# A nanobody against a DUF2384 protein

The starting design is a nanobody (VHH) that sits across helices and a loop of its target, a DUF2384 domain-containing protein from Xanthomonadales. All structures and binding outcomes here are predictions, with no affinity measurements behind them.

Target sequence: MNAILNHDYATQFLEDLREPGAAYFSPSAFSSILHISAQRLAELAKVHRTTTTRSPDAEKLQDFLRGAATILAIAVELSGGDRQRAVFWFRNVPLLELDGRTAEQLVADGAAEGVRDYLINLSAGATG

Starting design: EVQLVESGGGLVQAGGSLRLSCAASGSLSSALQSGWYRQAPGKQRVVVASIQNSGTTAYSNSVKGRFTISRDNAKNTVYLQMNSLKPEDTAVYYCWLLDPSLEIYWGQGTQVTVSS

The two are predicted to dock like this:
């Protein structure tokens, strides 16, 4: 337990995505970790392409970033800190239970809680 | 590392049935999910069936009602029973497995050809 607290991958992951000195998430940090352009990030967040640089704390952008951060943090913890594997899953693995959409698509559509519930159910089933 | 080996593919006439098997080298009981996807010539691969560790199943709309996924943890094997086969089901079928660390494994595939 105490070694896990010193290797809390989700906590460190979330801190790396926060804008330094701010209470909001950095759009540029998200673009970097997802390996997408600022324009693609704006498309996913359903904001204008310039919002990621001119208004990084915009509520609609931050809603997407918070949803993505929530799901990615769970995935990073499950992967044992392998951020590349977590991101690959987030962007590429279709979730048949959720109409074949990826976690990325679902978060972009405002359905982050559905993805969270999916991961919880998968983890609970593994104990049976 | 998990290895997956598919079998049971072949040539079948429309309306026929096939049962695919996927033998896993690792424990299926520890996997979060396993399932099947297929890739038809010239098309992108599509996930068609999944089964969670809990036993919960899901299917794509194109196969729902015709295909049944199941698994046998004692044999470390996942099955896909394919009934009422159509020419559009022609594809290479691949087994896949998602482990608890979100790593995805898949096999080399087995060809299914449905003649009209």
């Amino acid at each position: 337990m105490n070694a896990i607290l010193n290797h809390d991958y989700a906590t460190q992951f979330l801190e790396d995505l926060r804008e330094p000195g701010a209470a909001y998430f950095s759009p540029s940090a998200f673009s970097s970790i997802l390996h997408i352009s600022a324009q693609r990030l704006a498309e996913l967040a359903k904001v204008h392409r310039t919002t990621t640089t001119r208004s990084p704390d915009a509520e609609k952008l931050q809603d997407f970033l918070r949803g993505a951060a929530t799901i990615l943090a769970i995935a990073v913890e499950l992967s044992g800190g392998d951020r590349q594997r977590a991101v690959f899953w987030f962007r590429n693995v279709p979730l048949l239970e959720l109409d074949g959409r990826t976690a990325e698509q679902l978060v972009a559509d405002g359905a982050a809680e559905g993805v969270r519930d999916y991961l919880i159910n998968l983890s609970a089933g593994a104990t049976g | 590392e998990v290895q997956l080996v598919e079998s049971g593919g072949g040539l079948v006439q429309a309306g026929g049935s096939l049962r695919l098997s996927c033998a896993a080298s690792g424990s299926l009981s520890s996997a979060l999910q396993s399932g099947w996807y297929r890739q038809a010539p010239g098309k992108q691969r599509v996930v068609v069936a999944s089964i969670q560790n809990s036993g919960t199943t899901a299917y794509s709309n194109s196969v729902k009602g015709r295909f049944t996924i199941s698994r046998d943890n004692a044999k470390n094997t996942v099955y896909l029973q394919m009934n009422s086969l159509k020419p559009e089901d022609t594809a290479v079928y691949y087994c896949w497995l998602l482990d608890p660390s979100l790593e995805i494994y898949w096999g080399q595939g087995t060809q299914v050809t449905v003649s009209s």

Numbering runs sequentially along each chain, without an antibody scheme. In CDR3, binder L102 rests among target A75, L78, R85 and W89, while its neighbours S101 and E103 make polar contacts with that arginine. CDR1 and CDR2 meet target Y118, L122 and A126 and hydrogen bond to target E97. Binder V47, A58 and I104 lie along the target loop from V93 to E97.

## CDR3 and the surface around target R85

Round 1 makes the change E103->D, where the binder's glutamate lies against target R85 and forms a salt bridge with it. By the model, the variant is far less likely to bind, and the starting sequence remains the working design. No reliable pose emerges. Aspartate keeps the charge but is one methylene shorter, which suggests that reach matters here.

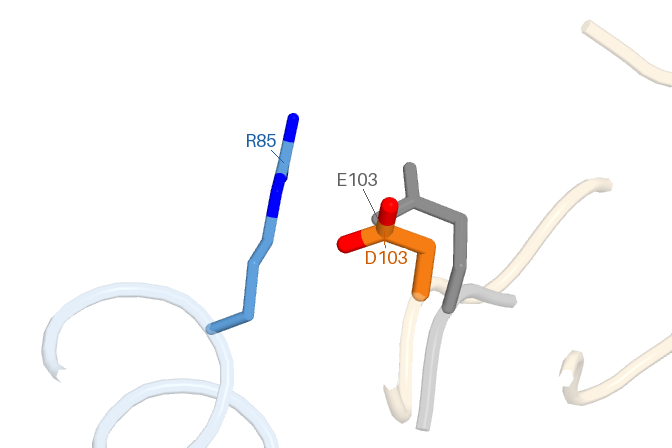
E103->D beside target R85, with the old side chain in gray, the new one in orange and the target's residues in blue. Dashes in these pictures mark polar contacts in a single prediction; only those that persist from model to model count as bonds in the text.

Round 2 tries P100->F at a binder proline that only grazes target L78. Binding becomes far less likely in the model, which cannot place the variant with confidence. Proline restricts the backbone and may hold CDR3 in shape; a phenyl ring may also be too bulky for the site.

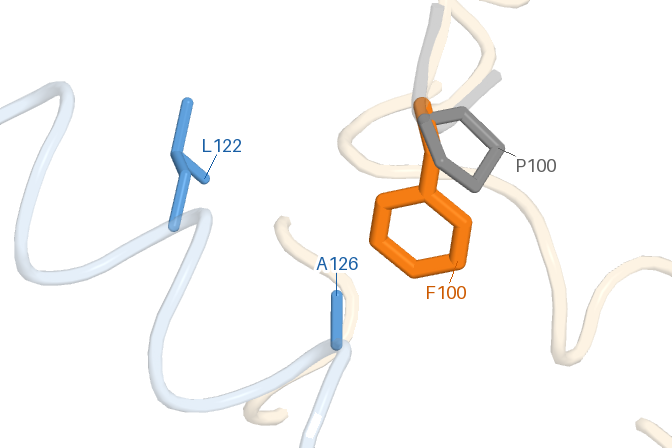
P100->F with target L122 and A126.

In round 3, L102->F replaces the leucine seated among target A75, L78, R85 and W89. The variant is predicted to be less likely to bind and is dropped. The ring keeps target A75, L78 and W89 and adds S79 and L119, but leaves R85, which also loses its hydrogen bond with binder S101. The larger side chain probably fits only by shifting the loop away from the arginine.

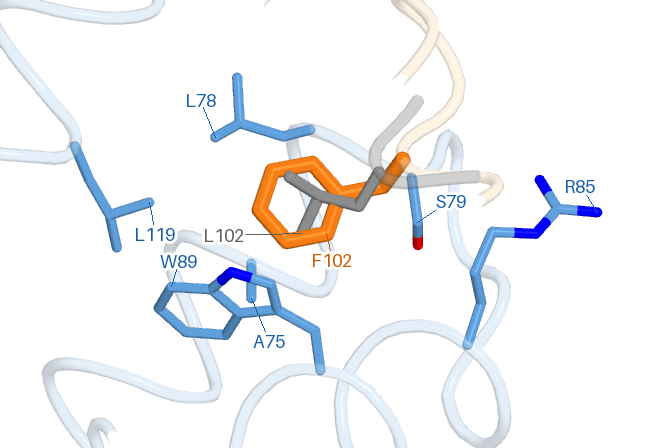
L102->F among target A75, L78, S79, R85, W89 and L119.

Round 4 introduces L98->Q at a CDR3 leucine in marginal contact with target W89. The model finds this variant more likely to bind, and it becomes the working design. The glutamine merely brushes target W89 and L122, and binder Q33 loses its hydrogen bond to target E97. These contacts do not explain the gain.

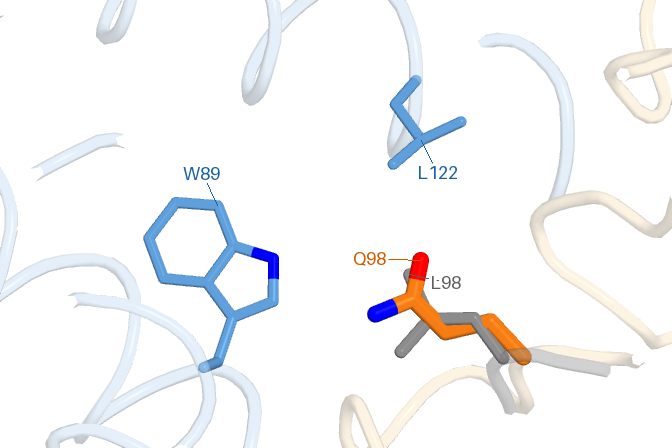
L98->Q near target W89 and L122.

## The CDR loops along the target helices

Round 5 moves to CDR1 with L32->H, where the leucine leans on target L122. The result is far less likely to bind, by the model, so leucine stays. Histidine still meets target L122, but binder Q33 loses that contact and binder I104 parts from target V93. A flat, polar ring may suit this hydrophobic spot poorly enough to disturb the wider fit.

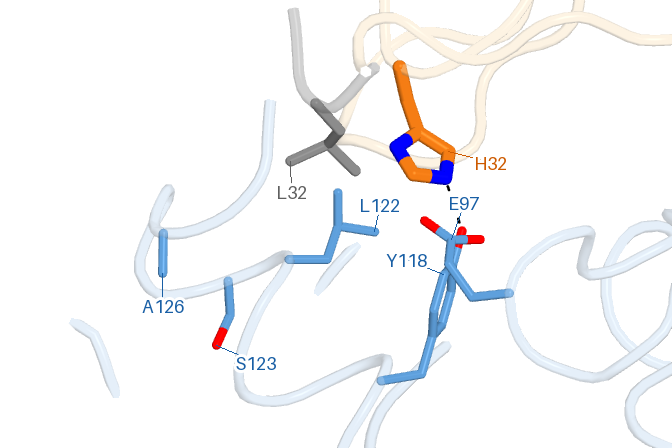
L32->H with target E97, Y118, L122, S123 and A126.

Round 6 tests S101->G in CDR3, at the serine that hydrogen bonds to target R85. Predicted binding is less likely, and the change is set aside. Glycine still bonds to the arginine through its backbone, so the cost may come from the missing hydroxyl or a more flexible loop.

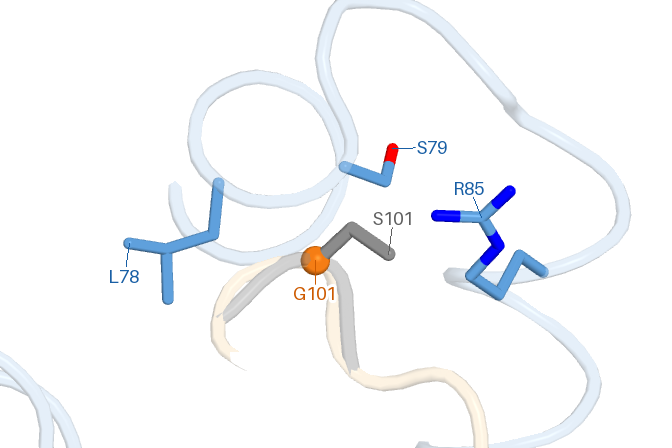
S101->G beside target L78, S79 and R85.

Round 7 brings N53->D to CDR2. In the working design, this asparagine touches target G125 and A126 and hydrogen bonds to the G125 backbone. The model makes the variant far less likely to bind, and asparagine is retained. Aspartate keeps only the contact with target G125, without the bond. A plausible reason is that the amide donates a hydrogen bond to a backbone carbonyl, which a carboxylate cannot do.

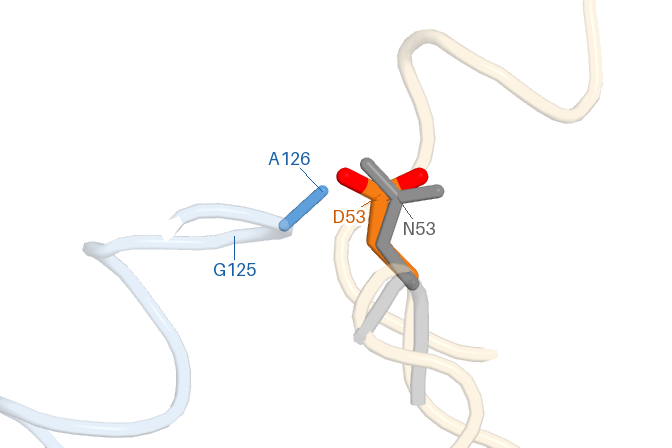
N53->D next to target G125 and A126.

## The tip of CDR3

Round 8 applies S101->P to the serine bonded to target R85. This variant is computed to be far less likely to bind and is discarded. The nanobody takes a different pose, with the proline against target L78 and A126. Proline removes the hydroxyl and constrains the backbone, and either could undo the original seating.

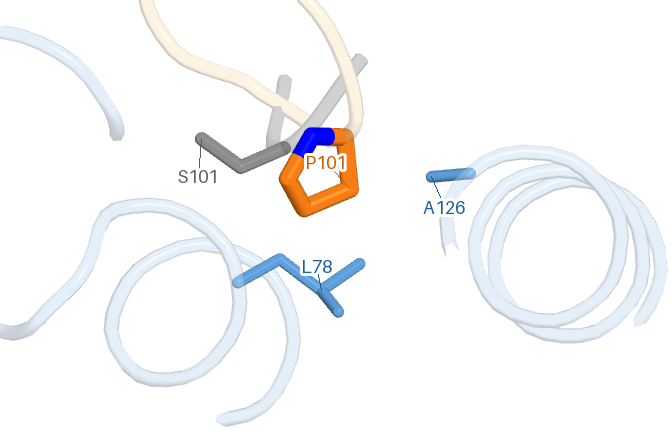
S101->P with target L78 and A126, the old binder laid onto the new pose.

Round 9 puts S101->V at the same partner of target R85. By the model, binding is far less likely, and serine stays. There is no dependable pose to inspect. With glycine, proline and valine all falling short, the site seems to favor a small side chain that can hydrogen bond.

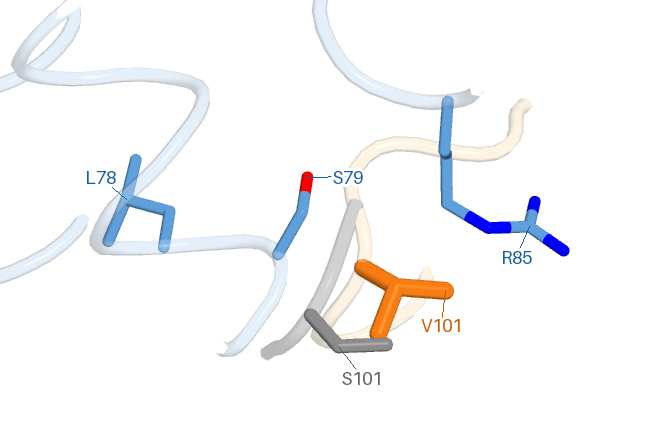
S101->V near target L78, S79 and R85.

Round 10 combines S101->N and L102->D, replacing both the serine bonded to target R85 and the leucine among target A75, L78, R85 and W89. The pair leaves the design far less likely to bind in the model, and neither change is kept. The complex has no trustworthy predicted arrangement. Burying a carboxylate in a largely hydrophobic pocket is probably costly, though the two effects cannot be separated.

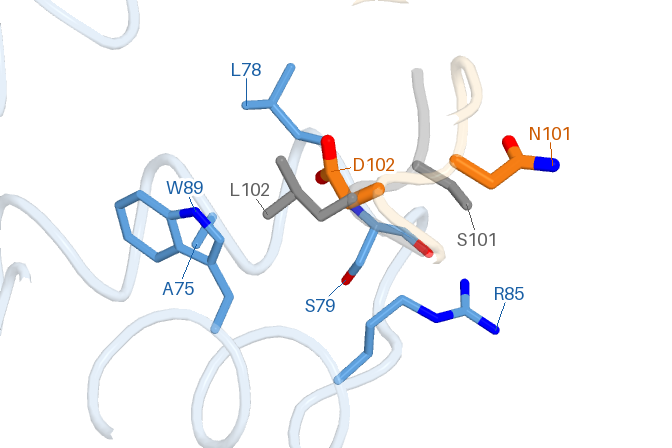
S101->N and L102->D with target A75, L78, S79, R85 and W89, the variant laid onto the earlier design's pose.

Round 11 makes E103->P at the glutamate salt-bridged to target R85. The prediction is a design far less likely to bind, and it is not carried forward. The pose changes, and the proline lies against target S79. Its short ring presumably cannot supply a long polar contact to the arginine, and it may bend the loop as well.

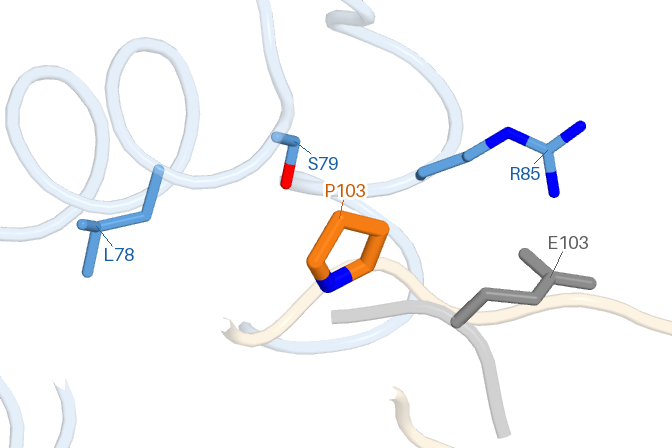
E103->P with target L78, S79 and R85.

Round 12 pairs E103->Q with I104->M. The glutamate forms the salt bridge to target R85, and the isoleucine rests on target V93. By the model, this variant is more likely to bind, and both changes enter the working design. Binder Q103 lies along target R85 and hydrogen bonds to it, while binder M104 makes no lasting target contact. Neither change can be credited alone, but a negative charge at position 103 appears dispensable. Glutamine keeps the length and polar tip of glutamate, consistent with reach being what aspartate lacks.

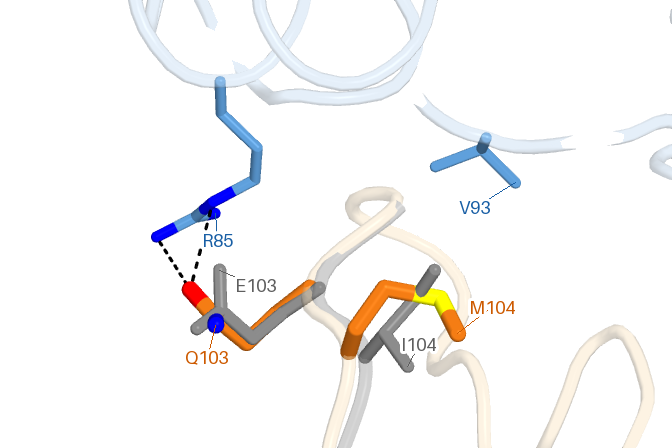
E103->Q and I104->M beside target R85 and V93.

Round 13 tests L102->S at the leucine nestled among target A75, L78, R85 and W89. Modelled binding is far less likely, so leucine remains. The variant finds no convincing placement. Serine is probably too small and polar to fill the pocket, and together with the phenylalanine result this points to a need for a medium-sized hydrophobic side chain.

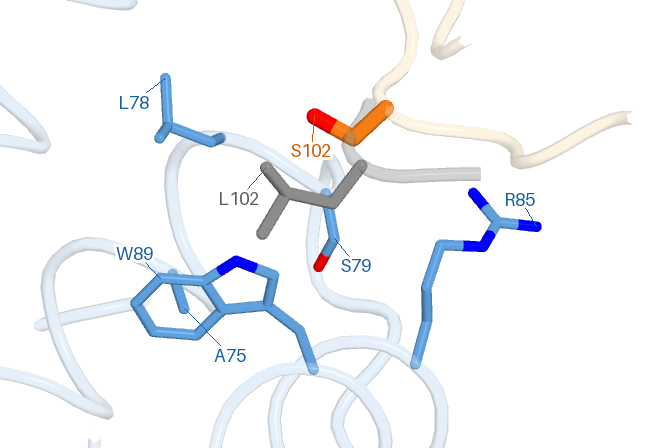
L102->S with target A75, L78, S79, R85 and W89, the variant laid onto the earlier design's pose.

## The target loop from V93 to E97

Round 14 makes M104->Q, at a binder methionine with no persistent contact on the target. The model rates the variant more likely to bind, and it becomes the working design. The glutamine skims target F88, W89 and V93, and the binder's framework residue Y37 now meets target P94. Because the glutamine's own contacts are so light, the benefit may be indirect, letting the framework settle against the target loop.

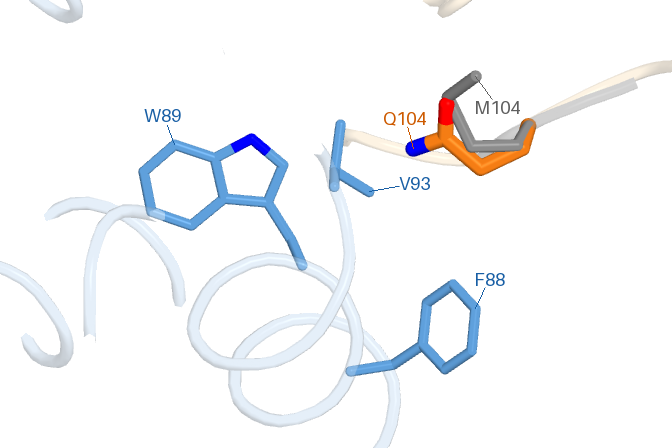
M104->Q near target F88, W89 and V93.

Round 15 tries S50->I in CDR2, where the serine lightly brushes target L96 and E97. The variant is about as likely to bind as before, by the model, and the working design keeps serine. Isoleucine makes fuller contact with both target residues, so there seems to be room here but little to gain by filling it this way.

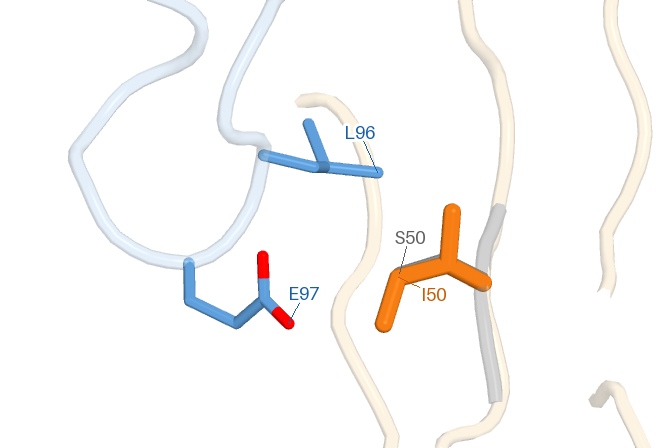
S50->I beside target L96 and E97.

## The whole interface

The best design overall comes from round 14. It differs from the start by L98->Q, E103->Q and I104->Q, the last by way of methionine, and the model finds it far more likely to bind than the starting design, with a confidently predicted interface.

Final design: EVQLVESGGGLVQAGGSLRLSCAASGSLSSALQSGWYRQAPGKQRVVVASIQNSGTTAYSNSVKGRFTISRDNAKNTVYLQMNSLKPEDTAVYYCWLQDPSLQQYWGQGTQVTVSS

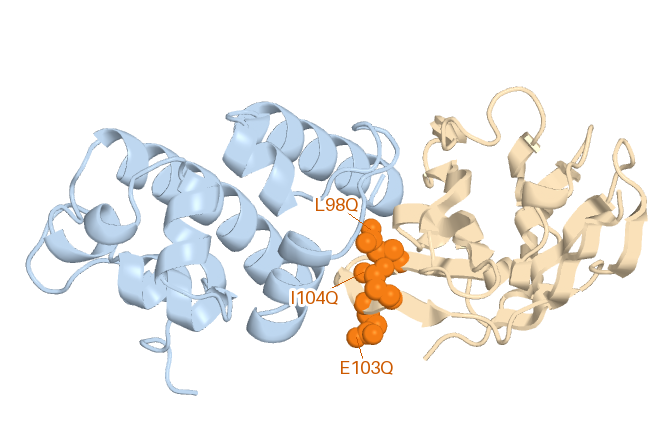
The whole final complex, with the target in pale blue, the binder in pale orange and the side chains that differ from the start as orange spheres.

The predictions favor a CDR3 that fills the pocket of target A75, L78, R85 and W89 while holding that arginine with polar contacts. In the binder, this means leucine at 102, a small hydrogen-bonding serine at 101 and a long polar side chain, glutamine or glutamate, at 103. On the target helix bearing L122 and G125, they favor a hydrophobic leucine at binder position 32 and an asparagine at 53 that can bond to the backbone. Binder Q33 and Q52 add hydrogen bonds to target Y118 and E97, and binder Y37, V47 and A58 cover the target loop, though none of these five is varied. At the lightly engaged binder positions 98 and 104, glutamine is favored for reasons the contacts leave uncertain.

The predictions argue against a shorter side chain at binder position 103, a bulky or small polar one at 102, and glycine, proline or valine at 101. They also disfavor phenylalanine in place of P100, histidine at 32 and aspartate at 53. Extra hydrophobic contact alone brings no predicted gain in these rounds; preserving the fit around target R85 appears to matter more.